User: A tryptophan sits on a strand of my target, an Arf-GAP domain-containing protein from Mucorales, at a site rich in arginine and lysine.

The target sequence is: MREKQSRATQERHERILNELCKIEGNNKCADCLTPSPRWASYSLGIFLCIRCASLHRKMGTHISKVKSISMDQWTAQEIQNMKEKGGNNNVNQQVISAQDRYSSRNTGVSYTKYK

My 63-residue starting minibinder is: MSEIEYYNRELDKLYEILDEIRDELYDIGAEDAEAGGDPEIEKLLIAALFAIKIGKDLIDENQ

This is the structural model for those sequences.
Amino acid sequence: MREKQSRATQERHERILNELCKIEGNNKCADCLTPSPRWASYSLGIFLCIRCASLHRKMGTHISKVKSISMDQWTAQEIQNMKEKGGNNNVNQQVISAQDRYSSRNTGVSYTKYK
Amino acid sequence: MSEIEYYNRELDKLYEILDEIRDELYDIGAEDAEAGGDPEIEKLLIAALFAIKIGKDLIDENQ
């Protein structure tokens, strides 16, 4: 069932996400470091450029669920999850720690980073 | 079915079509990213996604 939000609610939610993007680490794509990411994985809690967001969609929704900050509607719960995950630096620190068990050799987004 | 119910049902169908196109645009984006990324393709994808947002917003205004 499609959830409808007022325009005022949509604008408020986007402003919150824009403030989150100003935090150090969130101002660059979590996967490729391209500045000023305008997409996000709301399941993983990271901000992404369009290229990495597109690759995340191809990985499947069981791994990553993505939205555009400005072009998709966000629920309050999705925004709360972004806050609770602690941003790009926190999520990447957790992922890098897990990868130490594999000696991972990825050159950007790979289908193994987010397992 | 009332005229209003029919009207809203047709707008819901259009919204779903826009979502399907949005999904296809992301599939194209993934293919482009895997090929190394082309800034011109990225600009066109962003423009198309924005047009879809405009359409979806207009549908919501008319329901």

How do they meet?

Model: The binder's first helix sets Tyr26 against that tryptophan, target Trp39, while its second covers target Ile50 and Met71. All structures and binding effects here are computed, not measured. Each design is compared with the parent, the best so far. Edited residues are always the binder's, and the residues they touch are the target's.

User: What happens to binding with Tyr26 to Gln, Ala33 to Leu, Gly37 to Pro and Ile46 to Leu?

Model: Tyr26 hydrogen-bonds to Trp39 and rests against Arg57, Ala33 touches Arg51 and Leu55, loop residue Gly37 grazes Arg51, and Ile46 meets Ile50. Predicted binding falls sharply. No reliable pose emerges, so contacts cannot explain why.

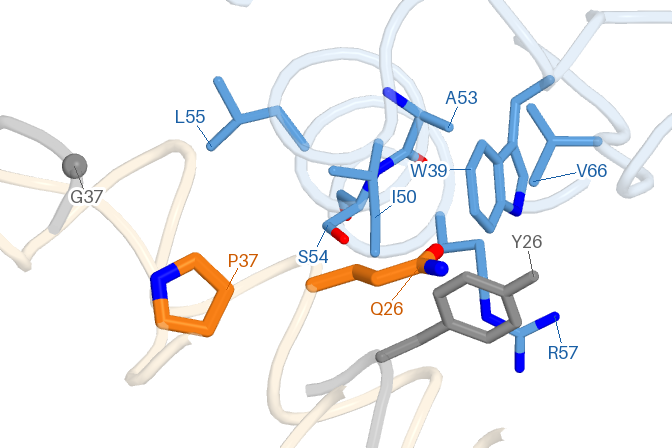
Tyr26 to Gln and Gly37 to Pro are overlaid on the parent's pose near target Trp39 and Arg57, with old side chains gray, new ones orange and target residues blue. In every panel, a dashed line is a polar contact in that particular model; the description keeps to bonds found in a majority of the models.

User: Is binding lower or higher after Tyr26 to Phe, Ala33 to Gly, Glu42 to Asp and Asp60 to Glu?

Model: The two acids, on the second helix, form salt bridges: Glu42 with Arg51, Asp60 with Arg2. Predicted binding is much lower. The complex is uncertain; losing a hydroxyl, loosening a helix with glycine and resizing the acids could each contribute.

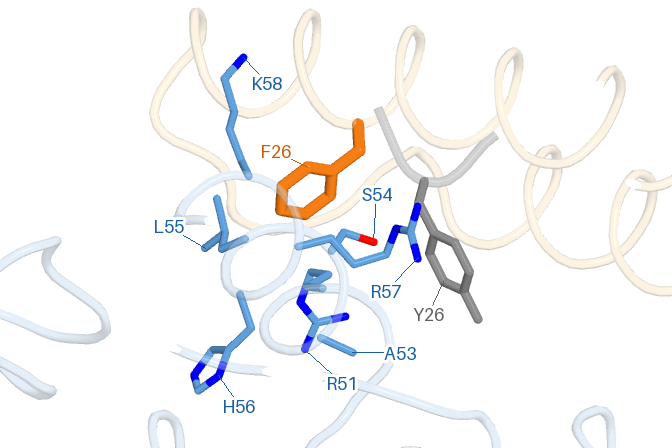
Tyr26 to Phe is overlaid on the parent's pose near target Ser54 and Arg57.

User: Are Tyr15 to Gln, Arg22 to Asp, Tyr26 to Glu and Ile46 to Met likely to harm binding?

Model: On the first helix, Tyr15 lies against Arg2, and Arg22 pairs with Asp72 near the like-charged Arg57. Yes, the set is predicted to be very harmful. No dependable pose remains, perhaps because two aromatic contacts go at once.

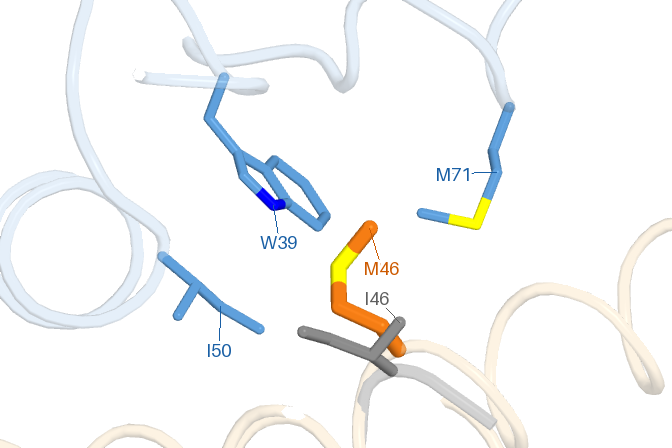
Ile46 to Met is shown with target Trp39, Ile50 and Met71.

User: Do Asp12 to Glu, Ile46 to Leu, Ile52 to Val and Asp60 to Glu make the binder stickier?

Model: Both aspartates pair with Arg2, Ile46 touches Ile50, and Ile52 has no steady partner. No, it is expected to be less sticky. Glu12 adds Lys4, Leu46 adds Trp39, and Glu60 adds Gln10 and Gln73, but binder Phe50 leaves Met71. Extra polar contacts may not repay lost packing.

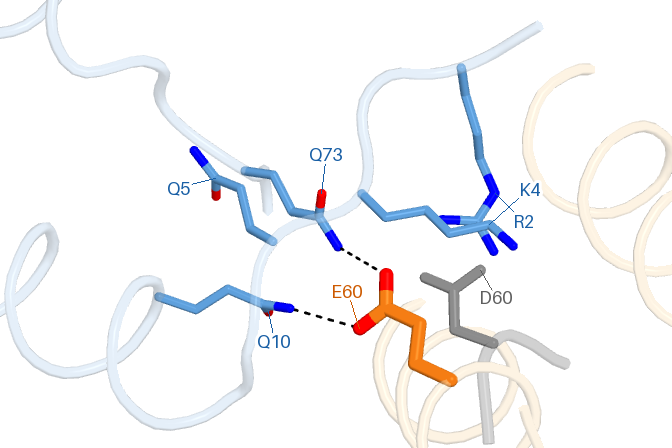
Asp60 to Glu is shown with target Arg2, Gln10 and Gln73.

User: What happens with Arg22 to Tyr, Asp23 to Trp, Ile46 to Val and Leu49 to Trp?

Model: The originals contact Asp72, Arg57, Ile50 and Met71, respectively. Modelled binding decreases. Tyr22 and Trp23 reach Trp39 and Trp49 reaches Ile50, but Val46 loses contact and binder Tyr26 loses its hydrogen bond to Trp39. The pose shifts, possibly to fit the bulky rings.

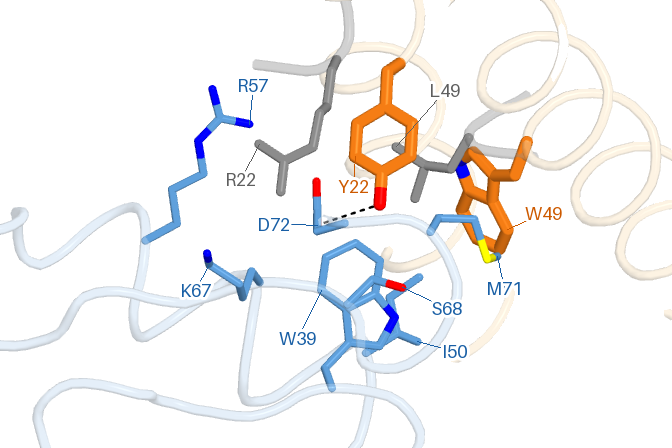
Arg22 to Tyr and Leu49 to Trp appear near target Trp39 and Met71.

User: Is binding lower or higher after Tyr15 to Gln, Arg22 to Tyr, Tyr26 to Leu and Ala33 to Trp?

Model: These span the first helix, with partners including Arg2, Asp72, Trp39 and Leu55, respectively. Predicted binding is lower. Tyr22 and Leu26 both touch Trp39, but the hydrogen bond to it goes, Trp33 misses Leu55, and binder Asp12 and Gln63 release Arg2. These losses may add up.

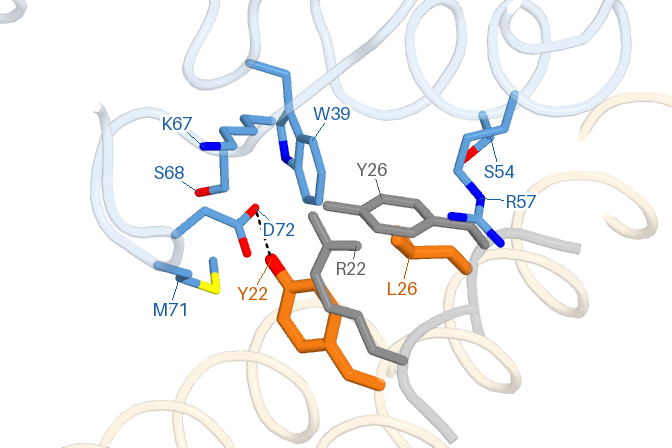
Tyr26 to Leu and Arg22 to Tyr appear near target Trp39 and Asp72.

User: Are Glu16 to Asp and Glu61 to Ala likely to be harmful?

Model: Glu16 has no steady partner, while Glu61, late in the second helix, pairs with Arg7. No, they are predicted to help, and both enter the parent. Neither new residue holds a target contact, so the contacts leave the gain unexplained.

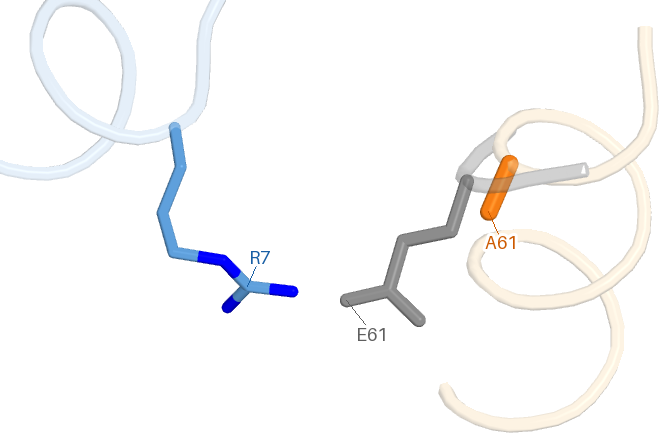
Glu61 to Ala is shown with target Arg7.

User: Do Asp23 to Tyr, Tyr26 to Trp, Ala33 to Val and Asp60 to Trp make it stickier?

Model: The aspartates pair with Arg57 and Arg2, Tyr26 bonds to Trp39, and Ala33 meets Arg51 and Leu55. No, it is predicted to be far less sticky. Trp26 makes broad contact, but the pose shifts and Val33 hardly reaches the target. Added bulk probably cannot replace the aspartates' salt bridges.

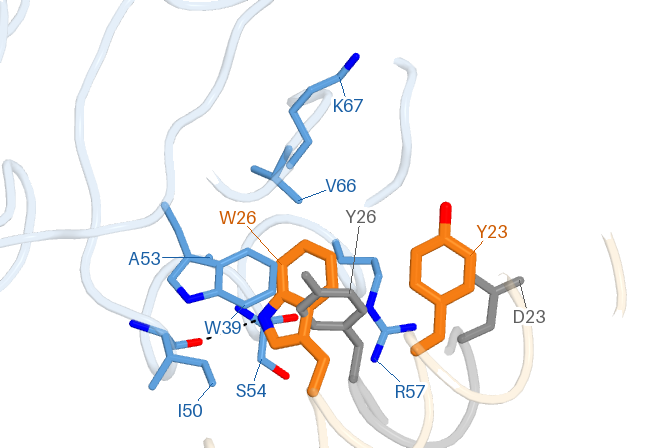
Tyr26 to Trp and Asp23 to Tyr appear near target Trp39 and Arg57.

User: What happens with Ile46 to Leu alone?

Model: In this parent, Ile46 touches Trp39 and Ile50. Computed binding drops steeply. Leucine keeps both partners, but binder Glu34, Glu42 and Phe50 lose packing against target Leu55, Arg51 and Met71. Isoleucine's particular shape may seat the surrounding interface better.

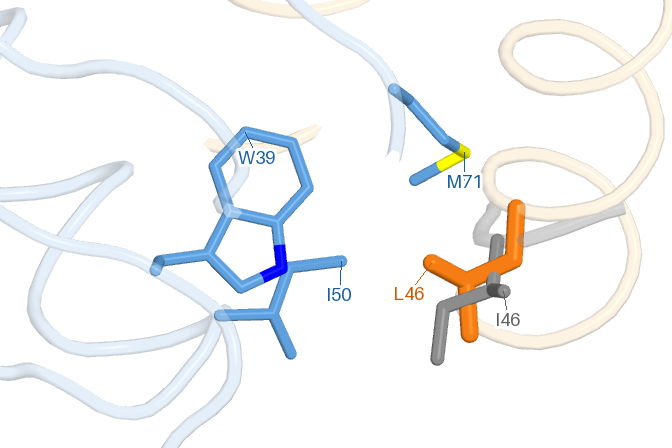
Ile46 to Leu is shown with target Trp39, Ile50 and Met71.

User: Is binding lower or higher after Tyr26 to Met and Glu34 to Phe?

Model: Tyr26 touches Trp39, Ser54 and Arg57; Glu34 touches Leu55 and pairs with Lys58. Neither: predicted binding is essentially the same, and the parent stays. Met26 keeps those partners without the hydrogen bond, while Phe34 only brushes Leu55. Packing may matter more than the hydroxyl at position 26.

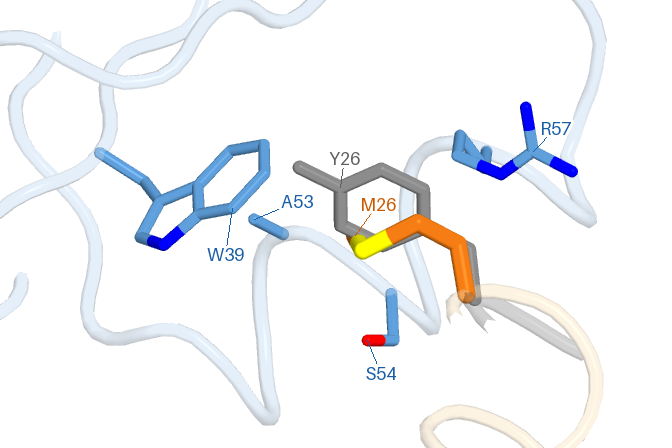
Tyr26 to Met is shown with target Trp39, Ser54 and Arg57.

User: Are Tyr15 to Phe, Asp23 to Asn, Gly37 to Asn and Leu45 to Pro likely to be harmful?

Model: Tyr15 meets Arg2, Asp23 pairs with Arg57, and Gly37 and Leu45 skim Arg51 and Ile50. Yes, the predicted harm is large. Phe15 adds Gln73, but the pose shifts, and binder positions 23 and 42 lose their salt bridges. Proline may distort the second helix.

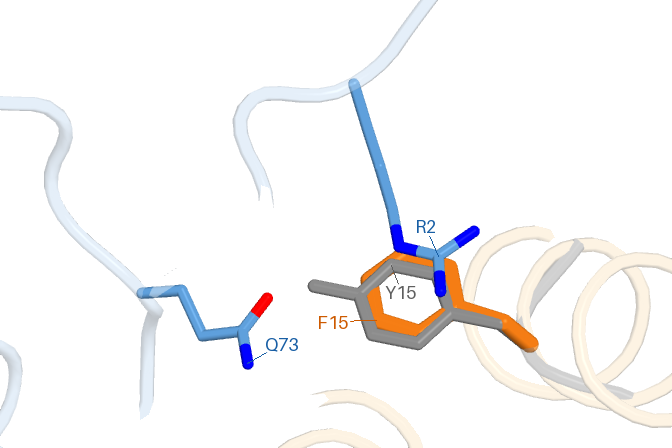
Tyr15 to Phe appears near target Arg2 and Gln73, with the parent overlaid on the new pose.

User: Do Arg22 to Thr and Leu45 to Arg make it stickier?

Model: Arg22 pairs with Asp72, and Leu45 grazes Ile50. No, it is expected to be much less sticky. There is no trustworthy pose, though a new positive charge may suit the area around target Arg51 poorly.

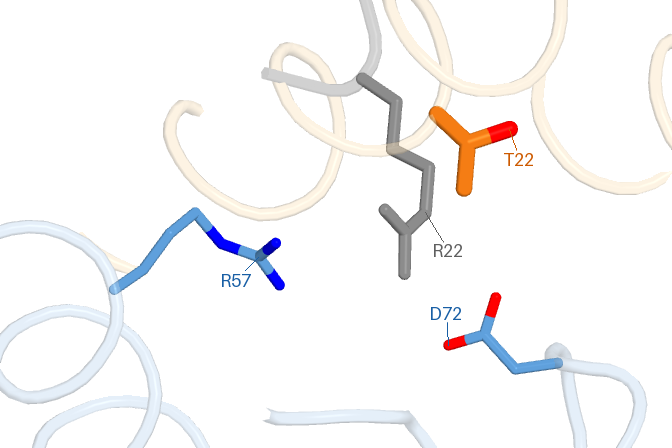
Arg22 to Thr is shown with target Arg57 and Asp72.

User: What happens with Asp32 to Glu and Asp60 to Glu?

Model: Asp32 has no steady partner; Asp60 pairs with Arg2 and makes a backbone hydrogen bond with Lys4. Predicted binding decreases. Glu32 stays free, while Glu60 trades those partners for Gln10 and Gln73, suggesting the shorter acid fits better.

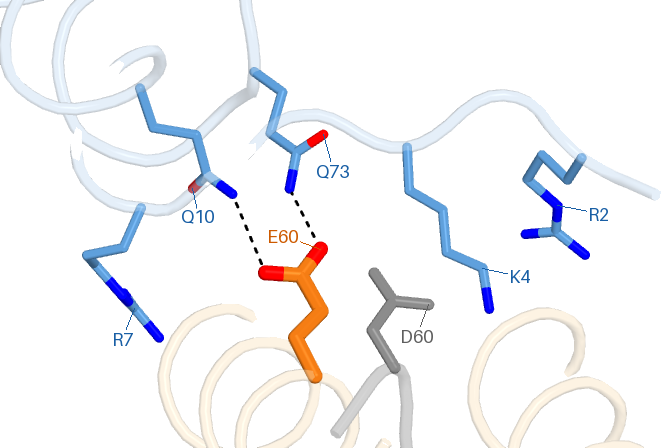
Asp60 to Glu is shown with target Arg2, Lys4, Gln10 and Gln73.

User: Is binding lower or higher after Glu42 to Ala and Leu45 to His?

Model: Glu42 pairs with Arg51 and lies against Ile50, which Leu45 skims. Predicted binding is far lower. No convincing pose forms; the missing salt bridge is a plausible cause, but histidine could contribute.

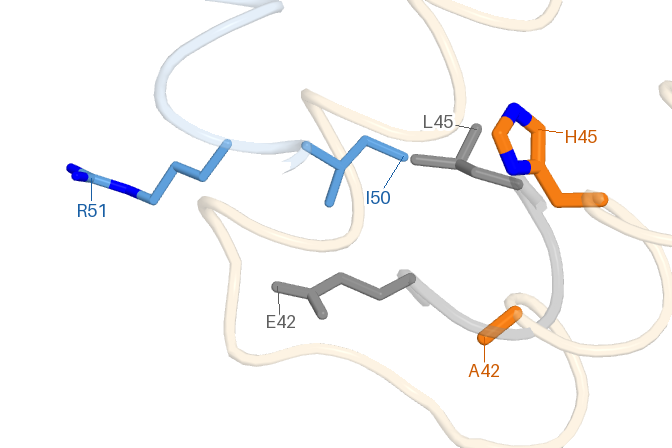
Glu42 to Ala and Leu45 to His appear near target Ile50 and Arg51.

User: Is Gln63 to Asp likely to be harmful?

Model: Gln63, the binder's last residue, hydrogen-bonds to Arg2. No, it is predicted to be beneficial and joins the parent. Asp63 rests against Lys4 instead. An acid may suit this basic stretch, although no salt bridge appears.

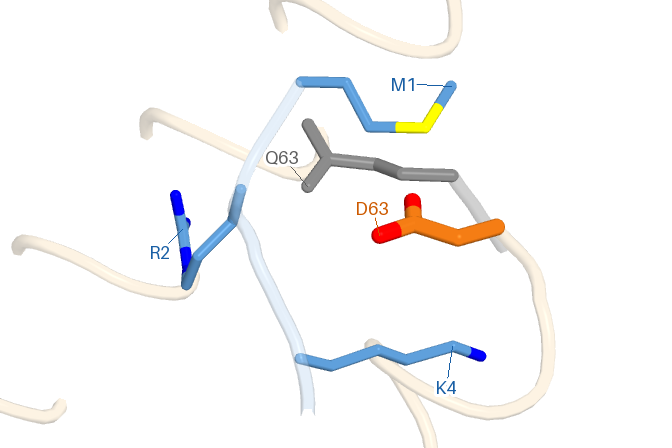
Gln63 to Asp is shown with target Arg2 and Lys4.

User: Does Tyr26 to Gln alone make it stickier?

Model: Tyr26 bonds to Trp39 and lies against it and Arg57. No, it is modelled as far less sticky. Gln26 keeps both neighbours and hydrogen-bonds to Arg57, while binder Glu34 slips off Leu55. A polar amide probably covers this patch less well than tyrosine or methionine.

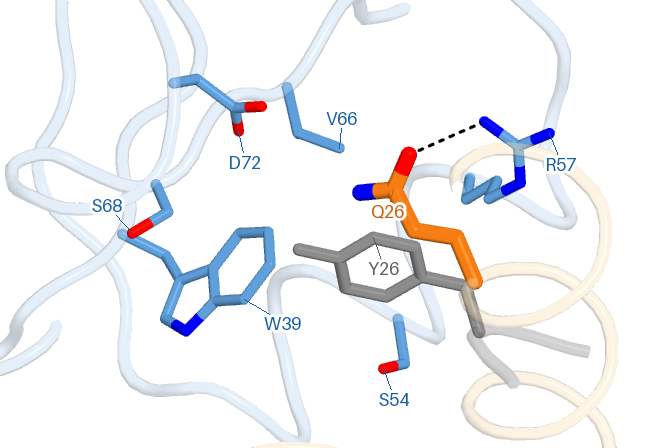
Tyr26 to Gln is shown with target Trp39 and Arg57.

User: What happens with Arg22 to Ser, Glu34 to Leu, Phe50 to Glu and Asp63 to Gln?

Model: Arg22 pairs with Asp72 near Arg57, Glu34 meets Leu55 and Lys58, Phe50 touches Met71, and Asp63 touches Lys4. Predicted binding increases, making this the parent. Ser22 has no steady partner, Leu34 keeps Leu55, Glu50 keeps Met71, Gln63 regains Arg2, and binder Asp27 now pairs with Lys58. Relieving repulsion from Arg57 may help, but no edit is isolated.

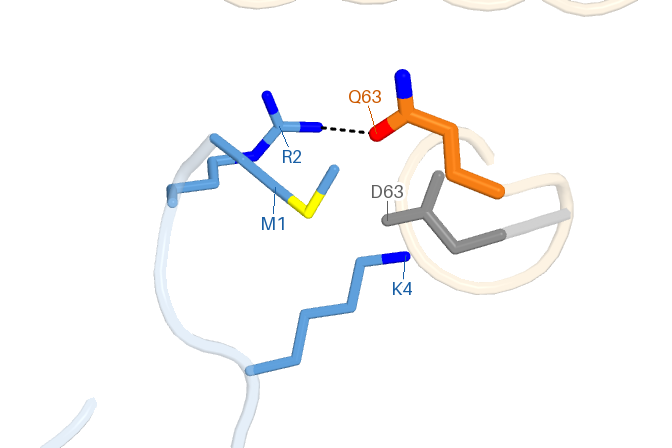
Asp63 to Gln is shown with target Arg2 and Lys4.

User: Is binding lower or higher after Ile59 to Trp?

Model: Ile59, late in the second helix, just brushes Arg2. Computed binding is lower. Trp59 also only brushes it, and target Arg2 leaves binder Asp60 and Gln63 for binder Asp16. The large ring may disturb the arginine's placement.

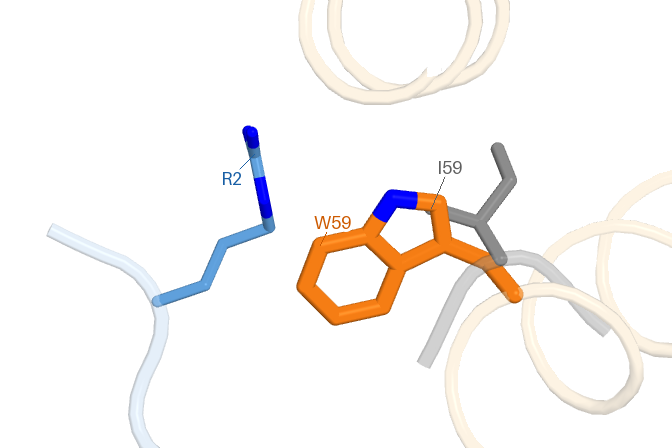
Ile59 to Trp is shown with target Arg2.

User: Are Leu45 to Ile and Leu49 to Pro likely to be harmful?

Model: Leu45 grazes Ile50, and Leu49 lies against Met71. Yes, they are predicted to be very harmful. Ile45 settles on Ile50 and Pro49 touches Trp39 and Met71, but binder Glu42, Ile46 and Glu50 lose their packing. Proline, lacking a backbone amide hydrogen, probably disrupts the helix.

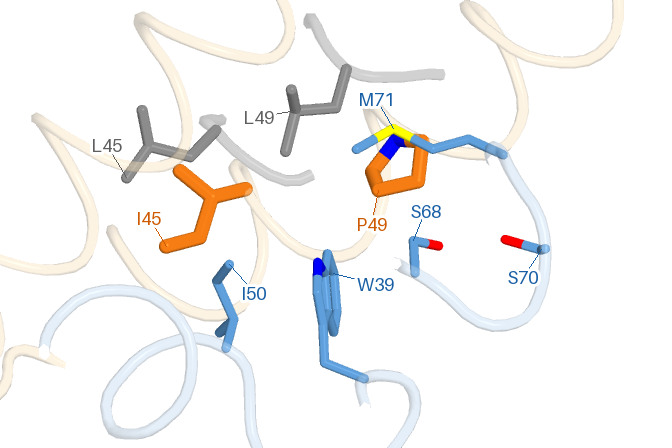
Leu49 to Pro and Leu45 to Ile appear near target Trp39, Ile50 and Met71.

User: Which design is best overall?

Model: It carries Glu16 to Asp, Arg22 to Ser, Glu34 to Leu, Phe50 to Glu and Glu61 to Ala. It is predicted to bind far better than the start, with a confidently modelled interface.

Its sequence is: MSEIEYYNRELDKLYDILDEISDELYDIGAEDALAGGDPEIEKLLIAALEAIKIGKDLIDANQ

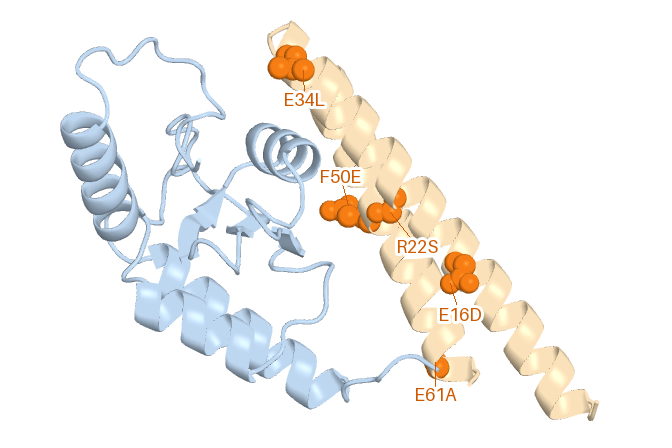
The final complex shows the target in pale blue and the binder in pale orange, with side chains that differ from the start as orange spheres.

User: What does this target want from a binder?

Model: The predictions favor tyrosine at binder position 26 against target Trp39 and Arg57, with methionine a possible substitute, and isoleucine at 46 against target Ile50. Around them, the binder's small Ala30 and Ala33 and nonpolar Leu34 cover target Leu55, while its Leu49, Glu50 and Lys53 cover target Met71.

They also favor acids facing the target's positive charges: binder Asp12 and Asp60 for Arg2, Asp23 for Arg57, Asp27 for Lys58, and Glu42 for Arg51.

Single edits argue against glutamine at 26, leucine at 46 and tryptophan at 59. Combined edits suggest, less firmly, avoiding proline in the second helix, a longer acid at 60, and several bulky additions at once.